The target is the halobacterial output domain-containing protein from Halobellus, or possibly one domain of it: MEYSPRPETVSGAVVSAVADAEDVSPLELTPLASVLDPDALDALFASDSMAIEEVRFDYEGYTVVIDDNRDVTLLE

The starting binder is a nanobody (VHH): QVQLVESGGGLVQAGGSLRLSCAASGRTISDLIIGWFRQAPGKEREIVGAINLKPNIEYYADSVRGRVTISRDYAQNTVYLQMNSLKPEDTAVYYCAASLDVDTLIPLGPSEYDYWGQGTQVTVSS

Structure prediction before any mutation:
């Protein structure tokens, strides 16, 4: 079984970034679904005609910032 | 069934600040997605930023990144657009708009918004 470290979705990237920052398994985090709809978040970034330059929300005590390259930055 | 009224526009020198207000009636802002749009002369209407209070998510356009913040006052049922470090290219009519589409976190296109204010002019002089 091969392990893939790269998340395929924005929502997966968010959970992975926070789990890494907290040095815990993603299973130990508050579920992202309790904060927002992860599928809707992924859909925002799926359209090539979208004008999203930055999206922000609070999760696990961080301000999560997602840019137009789908890079996730965590601000305390 | 939803009415939106913008205020706070005016003439300001480059580098200055303005706070725009979007007063909503007919529905609580906690049930709305509020988008701020602008239209400069000869340009298409473009989104500046938006807020969805459930799930508490904010969007900002790259053209204003780092210079604008959206906030709200539930008691006055009002959303604000704070604009700092204003530039002449920010000159435009600014609109607030509302959507009830619960299937979209932040609609980005003007056609996704059902209710619109009358607009308020912002003019930034050099």
């Amino acid at each position: 079984m091969e392990y893939s470290p790269r998340p395929e979705t924005v929502s997966g990237a968010v959970v992975s970034a926070v789990a890494d920052a907290e040095d815990v398994s993603p299973l130990e985090l508050t579920p992202l679904a309790s904060v927002l709809d992860p599928d809707a978040l992924d859909a925002l970034f799926a359209s090539d005609s979208m004008a999203i330059e930055e999206v922000r929300f609070d999760y696990e005590g961080y301000t999560v910032v997602i840019d137009d390259n789908r890079d996730v930055t965590l601000l305390e | 069934q939803v009415q939106l009224v913008e205020s706070g526009g005016g003439l300001v020198q480059a580098g200055g600040s303005l706070r725009l207000s979007c007063a909503a009636s007919g529905r609580t802002i906690s049930d709305l997605i509020i988008g701020w749009f602008r239209q400069a002369p000869g340009k298409e209407r473009e989104i500046v930023g938006a807020i969805n209070l459930k799930p508490n998510i904010e969007y900002y356009a790259d053209s204003v990144r780092g210079r604008v913040t959206i906030s709200r006052d539930y008691a006055q049922n009002t959303v604000y657009l704070q604009m700092n470090s204003l530039k002449p290219e920010d000159t435009a009519v600014y609109y607030c708009a509302a959507s009830l589409d619960v299937d979209t976190l932040i609609p980005l296109g003007p056609s996704e918004y059902d209710y619109w204010g009358q607009g308020t002019q912002v003019t930034v002089s050099s």

The site combines a hydrophobic patch on the target's helices and an adjoining loop (V35, L36, A40, L41, L44) with a strand running from E53 to D58 and the loop residues A51, I52 and D68. The nanobody's CDR2 and neighbouring framework pair with the strand, while CDR3 reaches the helical patch. Residues are numbered sequentially along each chain, not by an antibody scheme. All structures and effects described here are a model's predictions, plausible but untested by experiment. Each trial alters the best design so far, called the reference, and is compared with it.

The first trial, P55->I in CDR2, is predicted to strengthen binding. Proline rests against target L36, whereas isoleucine only grazes V35 and L36, so the contacts do not explain the gain. The substitution is carried forward.

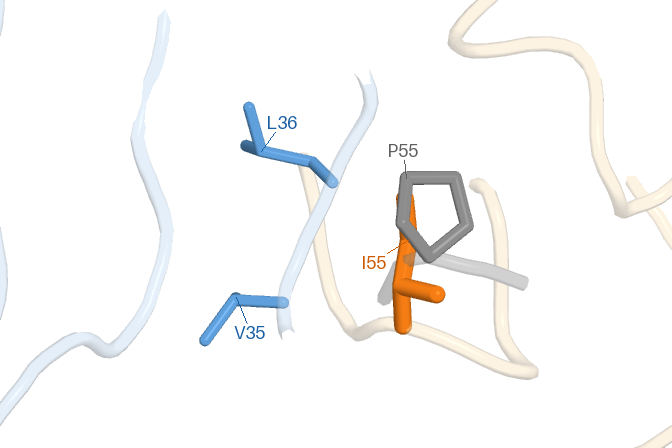
P55->I beside target V35 and L36, with the old side chain in gray, the new one in orange and target residues in blue. Here and below, any dashes link polar atoms that lie close in one sampled model; a bond that most other predictions lack is treated as absent in the text.

With L105->T in CDR3, predicted binding is greatly reduced. The leucine lies against target L36, A40 and L41, and with threonine the model finds no reliable placement for the binder. A shorter, partly polar side chain probably covers this hydrophobic patch poorly.

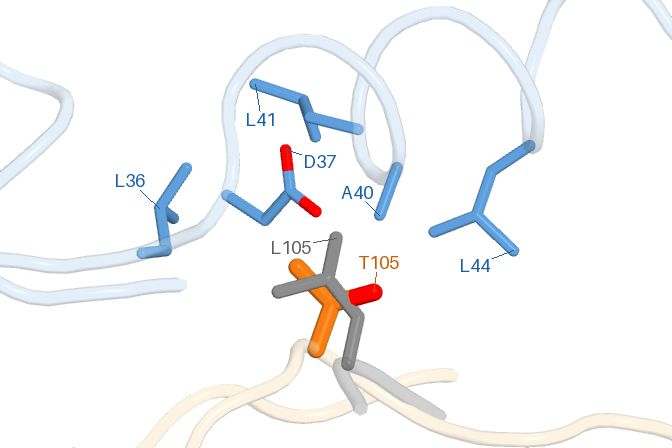
L105->T with target L36, D37, A40, L41 and L44.

The CDR2 pair N56->L/E58->Q makes the nanobody less likely to bind, by the model. In the reference, binder N56 only brushes the target strand, while E58 forms a backbone hydrogen bond with target R56. The variant has no dependable pose, and this trial cannot apportion the loss between the two substitutions.

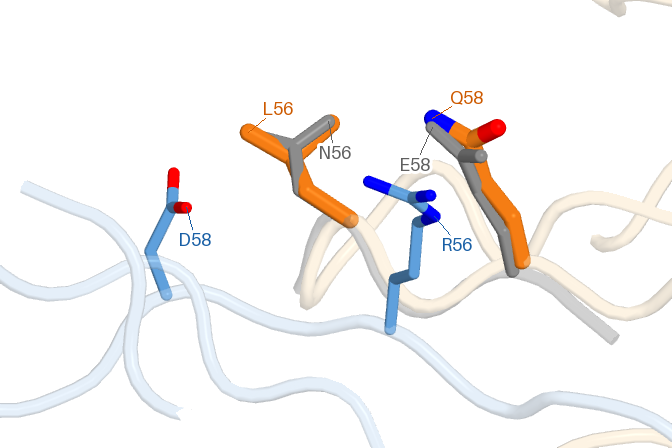
N56->L/E58->Q with target R56 and D58.

E58->Y is predicted to weaken binding. Tyrosine keeps the backbone hydrogen bond and adds side-chain packing against target R56. That packing may be a poor exchange for a negative charge near the arginine.

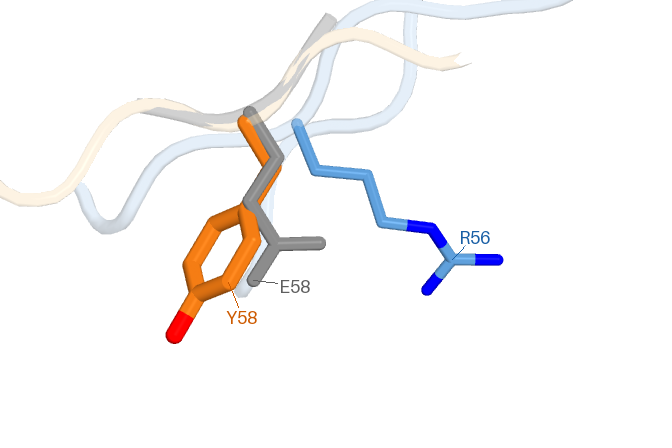
E58->Y beside target R56.

The modelled interface deteriorates sharply with I57->R in CDR2. Isoleucine sits on target V55 and F57, and the arginine variant cannot be placed with confidence. Burying a charge among these nonpolar residues is probably costly.

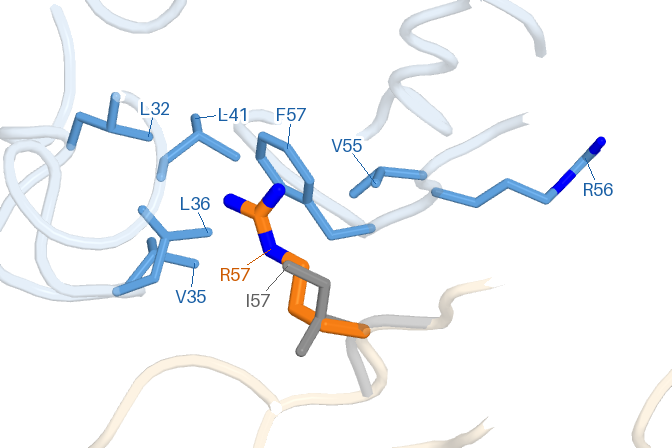
I57->R, laid onto the reference pose, with target L32, V35, L36, L41, V55, R56 and F57.

E58->D/Y59->F leaves predicted binding essentially unchanged. Aspartate preserves both the negative charge and the backbone bond to target R56, and phenylalanine leans on target I52 as tyrosine does. Unless the two effects cancel, neither the length of the acid nor the tyrosine hydroxyl matters much. The reference stays as it is.

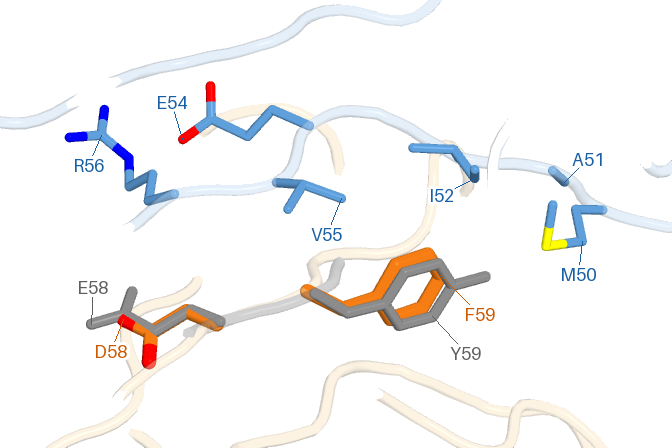
E58->D/Y59->F with target M50, A51, I52, E54, V55 and R56.

L105->F is predicted to destabilize the complex severely. Leucine's fit against target L36, A40 and L41 gives way to an uncertain pose. Since both threonine and this larger, nonpolar ring fare badly, the patch appears to select for shape as well as hydrophobicity.

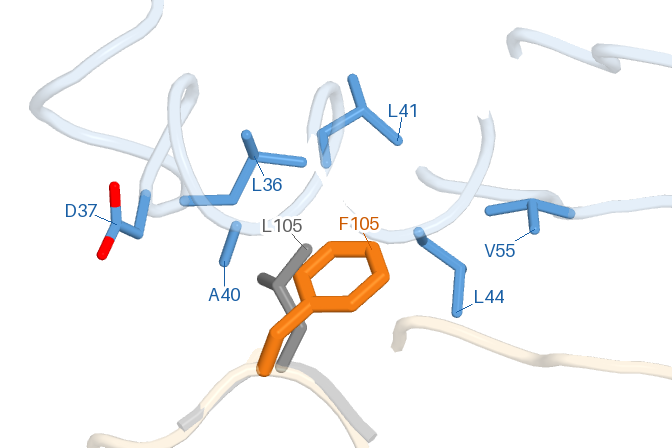
L105->F with target L36, D37, A40, L41, L44 and V55.

Predicted binding is reduced by E58->L. The backbone bond persists, leucine packs against target R56, and binder N56 gains a hydrogen bond to target D58. As with tyrosine, the added contacts seem not to compensate for the missing charge.

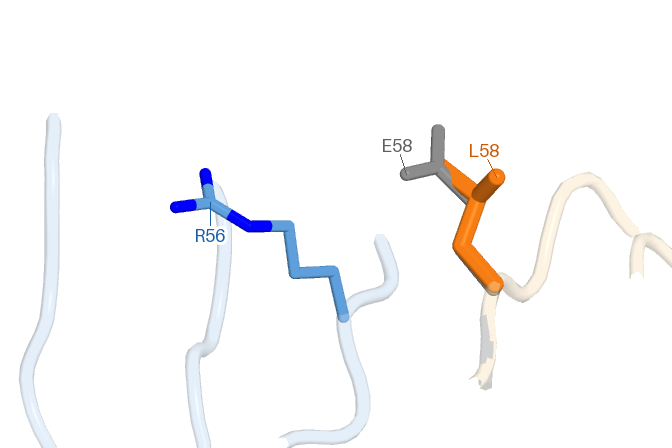
E58->L beside target R56.

E58->Q, on its own, is also predicted to weaken binding. The backbone bond to target R56 remains, and binder N56 again bonds to target D58. Glutamine is nearly the shape of glutamate but neutral, which makes this the clearest sign that charge matters at position 58, although no direct salt bridge is modelled.

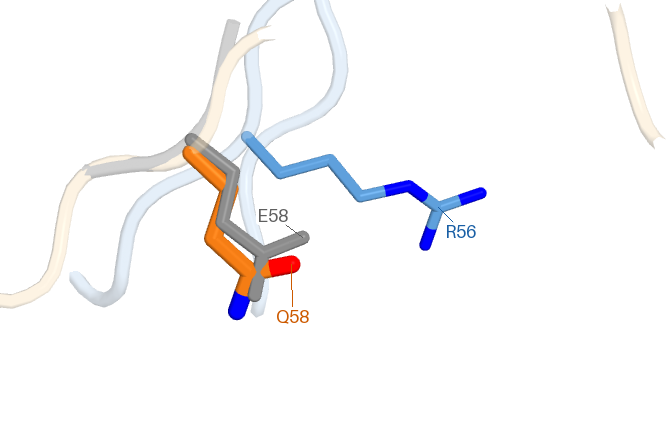
E58->Q beside target R56.

With L105->M/I106->V in CDR3, the nanobody is far less likely to bind, by the model. Leucine's packing on the helical patch and isoleucine's light touch on target L44 are replaced by an unreliable pose. The earlier results at 105 cast suspicion on the flexible methionine, but the shorter valine may contribute.

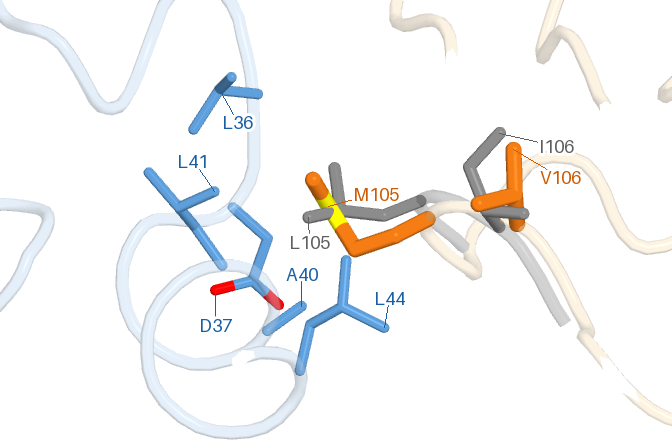
L105->M/I106->V with target L36, D37, A40, L41 and L44.

The modelled interface improves greatly with I57->F. Whereas isoleucine reaches only target V55 and F57, the ring also meets L36, L41 and L44, and binder Y59 now packs against V55. Phenylalanine appears to fill a hydrophobic pocket between the strand and the helical patch that isoleucine leaves partly empty. This variant becomes the reference.

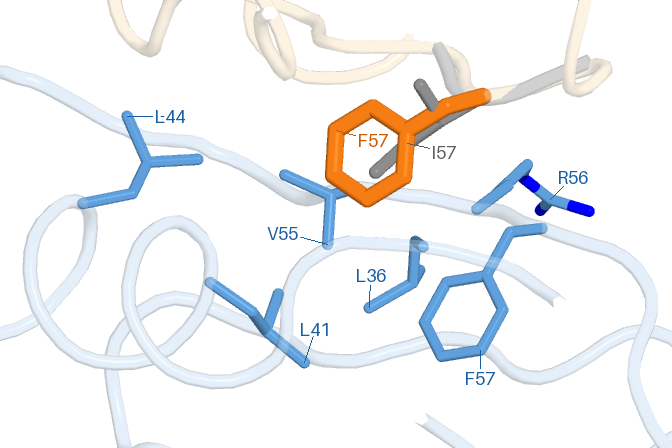
Binder I57->F with target L36, L41, L44, V55, R56 and F57.

Y59->T/L105->A is predicted to weaken binding markedly. Both substitutions shrink a packing side chain, tyrosine on target I52 and V55 and leucine on L36, A40 and L41, and no convincing pose remains. Alanine is the likelier cause given the sensitivity of position 105, though it is not tested alone.

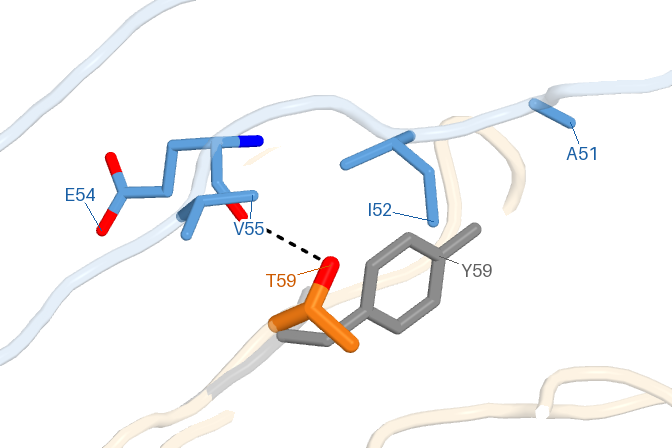
The Y59->T substitution with target A51, I52, E54 and V55.

N56->I is predicted to destabilize the complex. In the current reference the asparagine hydrogen-bonds to target D58, while isoleucine merely skims R56, F57 and D58. Losing a polar partner for the aspartate, with little packing in return, plausibly explains the decline.

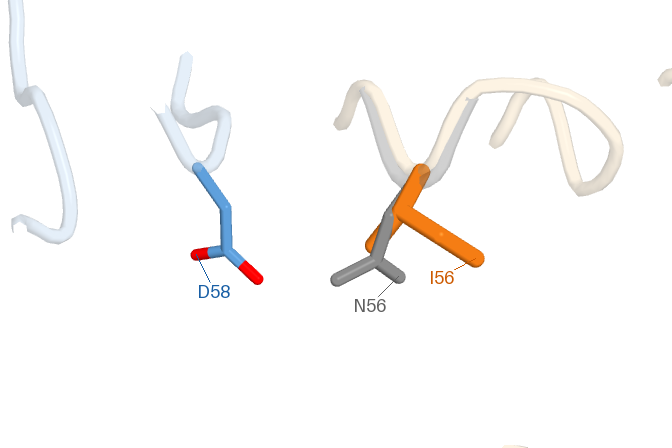
N56->I beside target D58.

Under N56->R/L105->I, predicted binding is much reduced. Arginine turns the hydrogen bond to target D58 into a salt bridge, and isoleucine touches the same L36, A40 and L41 as leucine, so the contacts offer no evident explanation. Isoleucine's branching next to the backbone may fit less well, but the arginine could also be responsible.

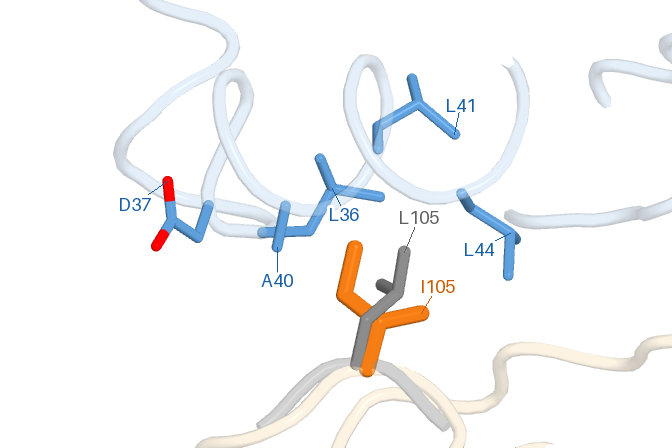
The L105->I substitution with target L36, D37, A40, L41 and L44.

Binder F57->H makes the modelled interface deteriorate steeply. Phenylalanine spans target L36, L41, L44, V55 and F57, whereas histidine yields no trustworthy pose. Its smaller, polar ring probably finds few hydrogen-bonding partners in this pocket, so aromaticity alone seems insufficient.

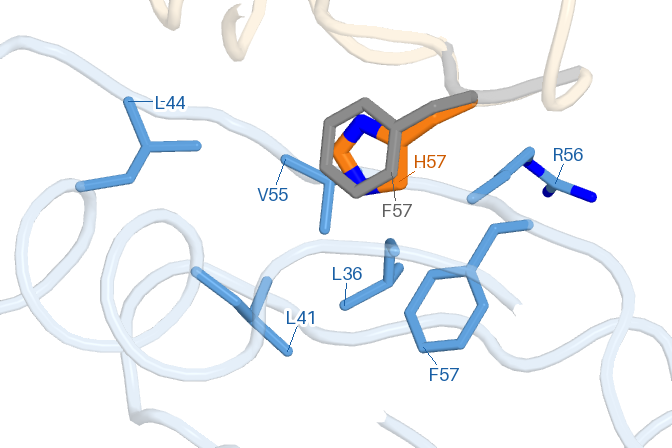
Binder F57->H, laid onto the reference pose, with target L36, L41, L44, V55, R56 and F57.

Y59->S/P107->A is predicted to stabilize the complex. Serine gives up tyrosine's packing on target I52 and V55 and only grazes that region, and CDR3 position 107 makes no lasting target contact before or after. Elsewhere, binder I106 settles onto target L44 and L108 onto I52, while binder D62 loses its packing on A51 and G66 its backbone hydrogen bond to E53. Removing the bulky ring or the rigid proline may let CDR3 sit closer, but neither can be credited separately. Both are carried forward.

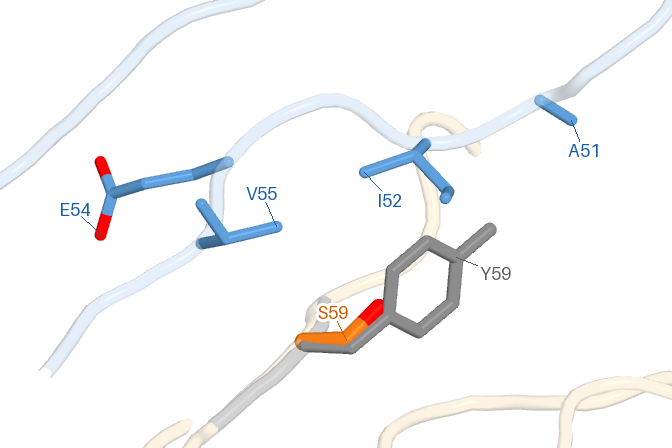
The Y59->S substitution with target A51, I52, E54 and V55.

Binder F57->W leaves the design far less likely to bind, by the model. Phenylalanine's contacts with target L36, L41, L44, V55 and F57 give way to an unsettled pose. The indole is probably too large for the pocket.

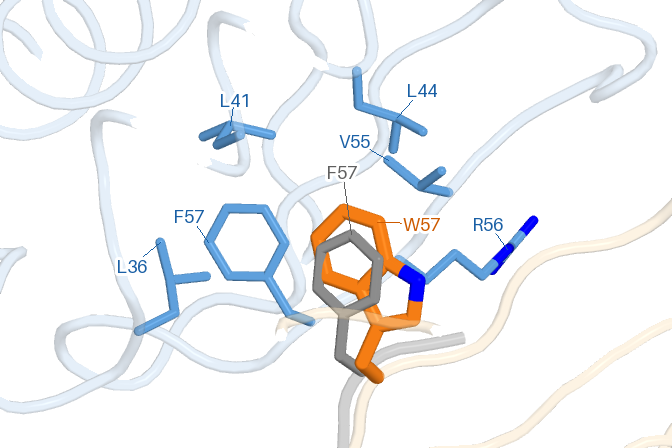
Binder F57->W with target L36, L41, L44, V55, R56 and F57.

The best design overall carries P55->I/I57->F/Y59->S/P107->A. Its interface is modelled with confidence, and its predicted binding is far stronger than that of the starting nanobody.

Its sequence is: QVQLVESGGGLVQAGGSLRLSCAASGRTISDLIIGWFRQAPGKEREIVGAINLKINFESYADSVRGRVTISRDYAQNTVYLQMNSLKPEDTAVYYCAASLDVDTLIALGPSEYDYWGQGTQVTVSS

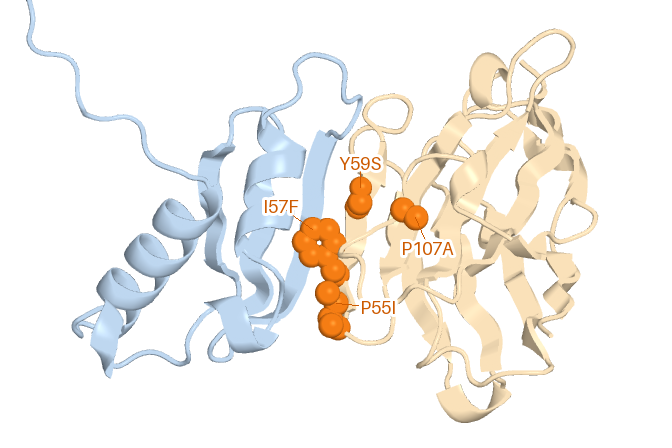
The final complex, with the target in pale blue, the binder in pale orange and the side chains that differ from the start as orange spheres.

The predictions favor a binder that fills the target's hydrophobic surface with closely fitted side chains while pairing with its strand. Binder position 57 is best served by phenylalanine, which links target L36, L41 and L44 to V55 and F57. Position 105 favors leucine against L36, A40 and L41, with binder I106 and L108 extending the packing to target L44 and I52. The strand pairing rests on backbone hydrogen bonds from binder E58 to target R56, Y60 to E53 and E54, and D62 to A51. Binder R65 adds packing on target E53 and a salt bridge to D68, although binder D62 lies near that same negative charge.

Around this core, the model prefers an acidic residue at binder position 58, asparagine over isoleucine at 56, and isoleucine over proline at 55. Position 59 need not be aromatic, at least when serine there accompanies alanine at 107. The changes to avoid are a charged, polar or oversized side chain at 57, a neutral one at 58, and replacement of L105, since every variant lacking that leucine is predicted to bind far more weakly.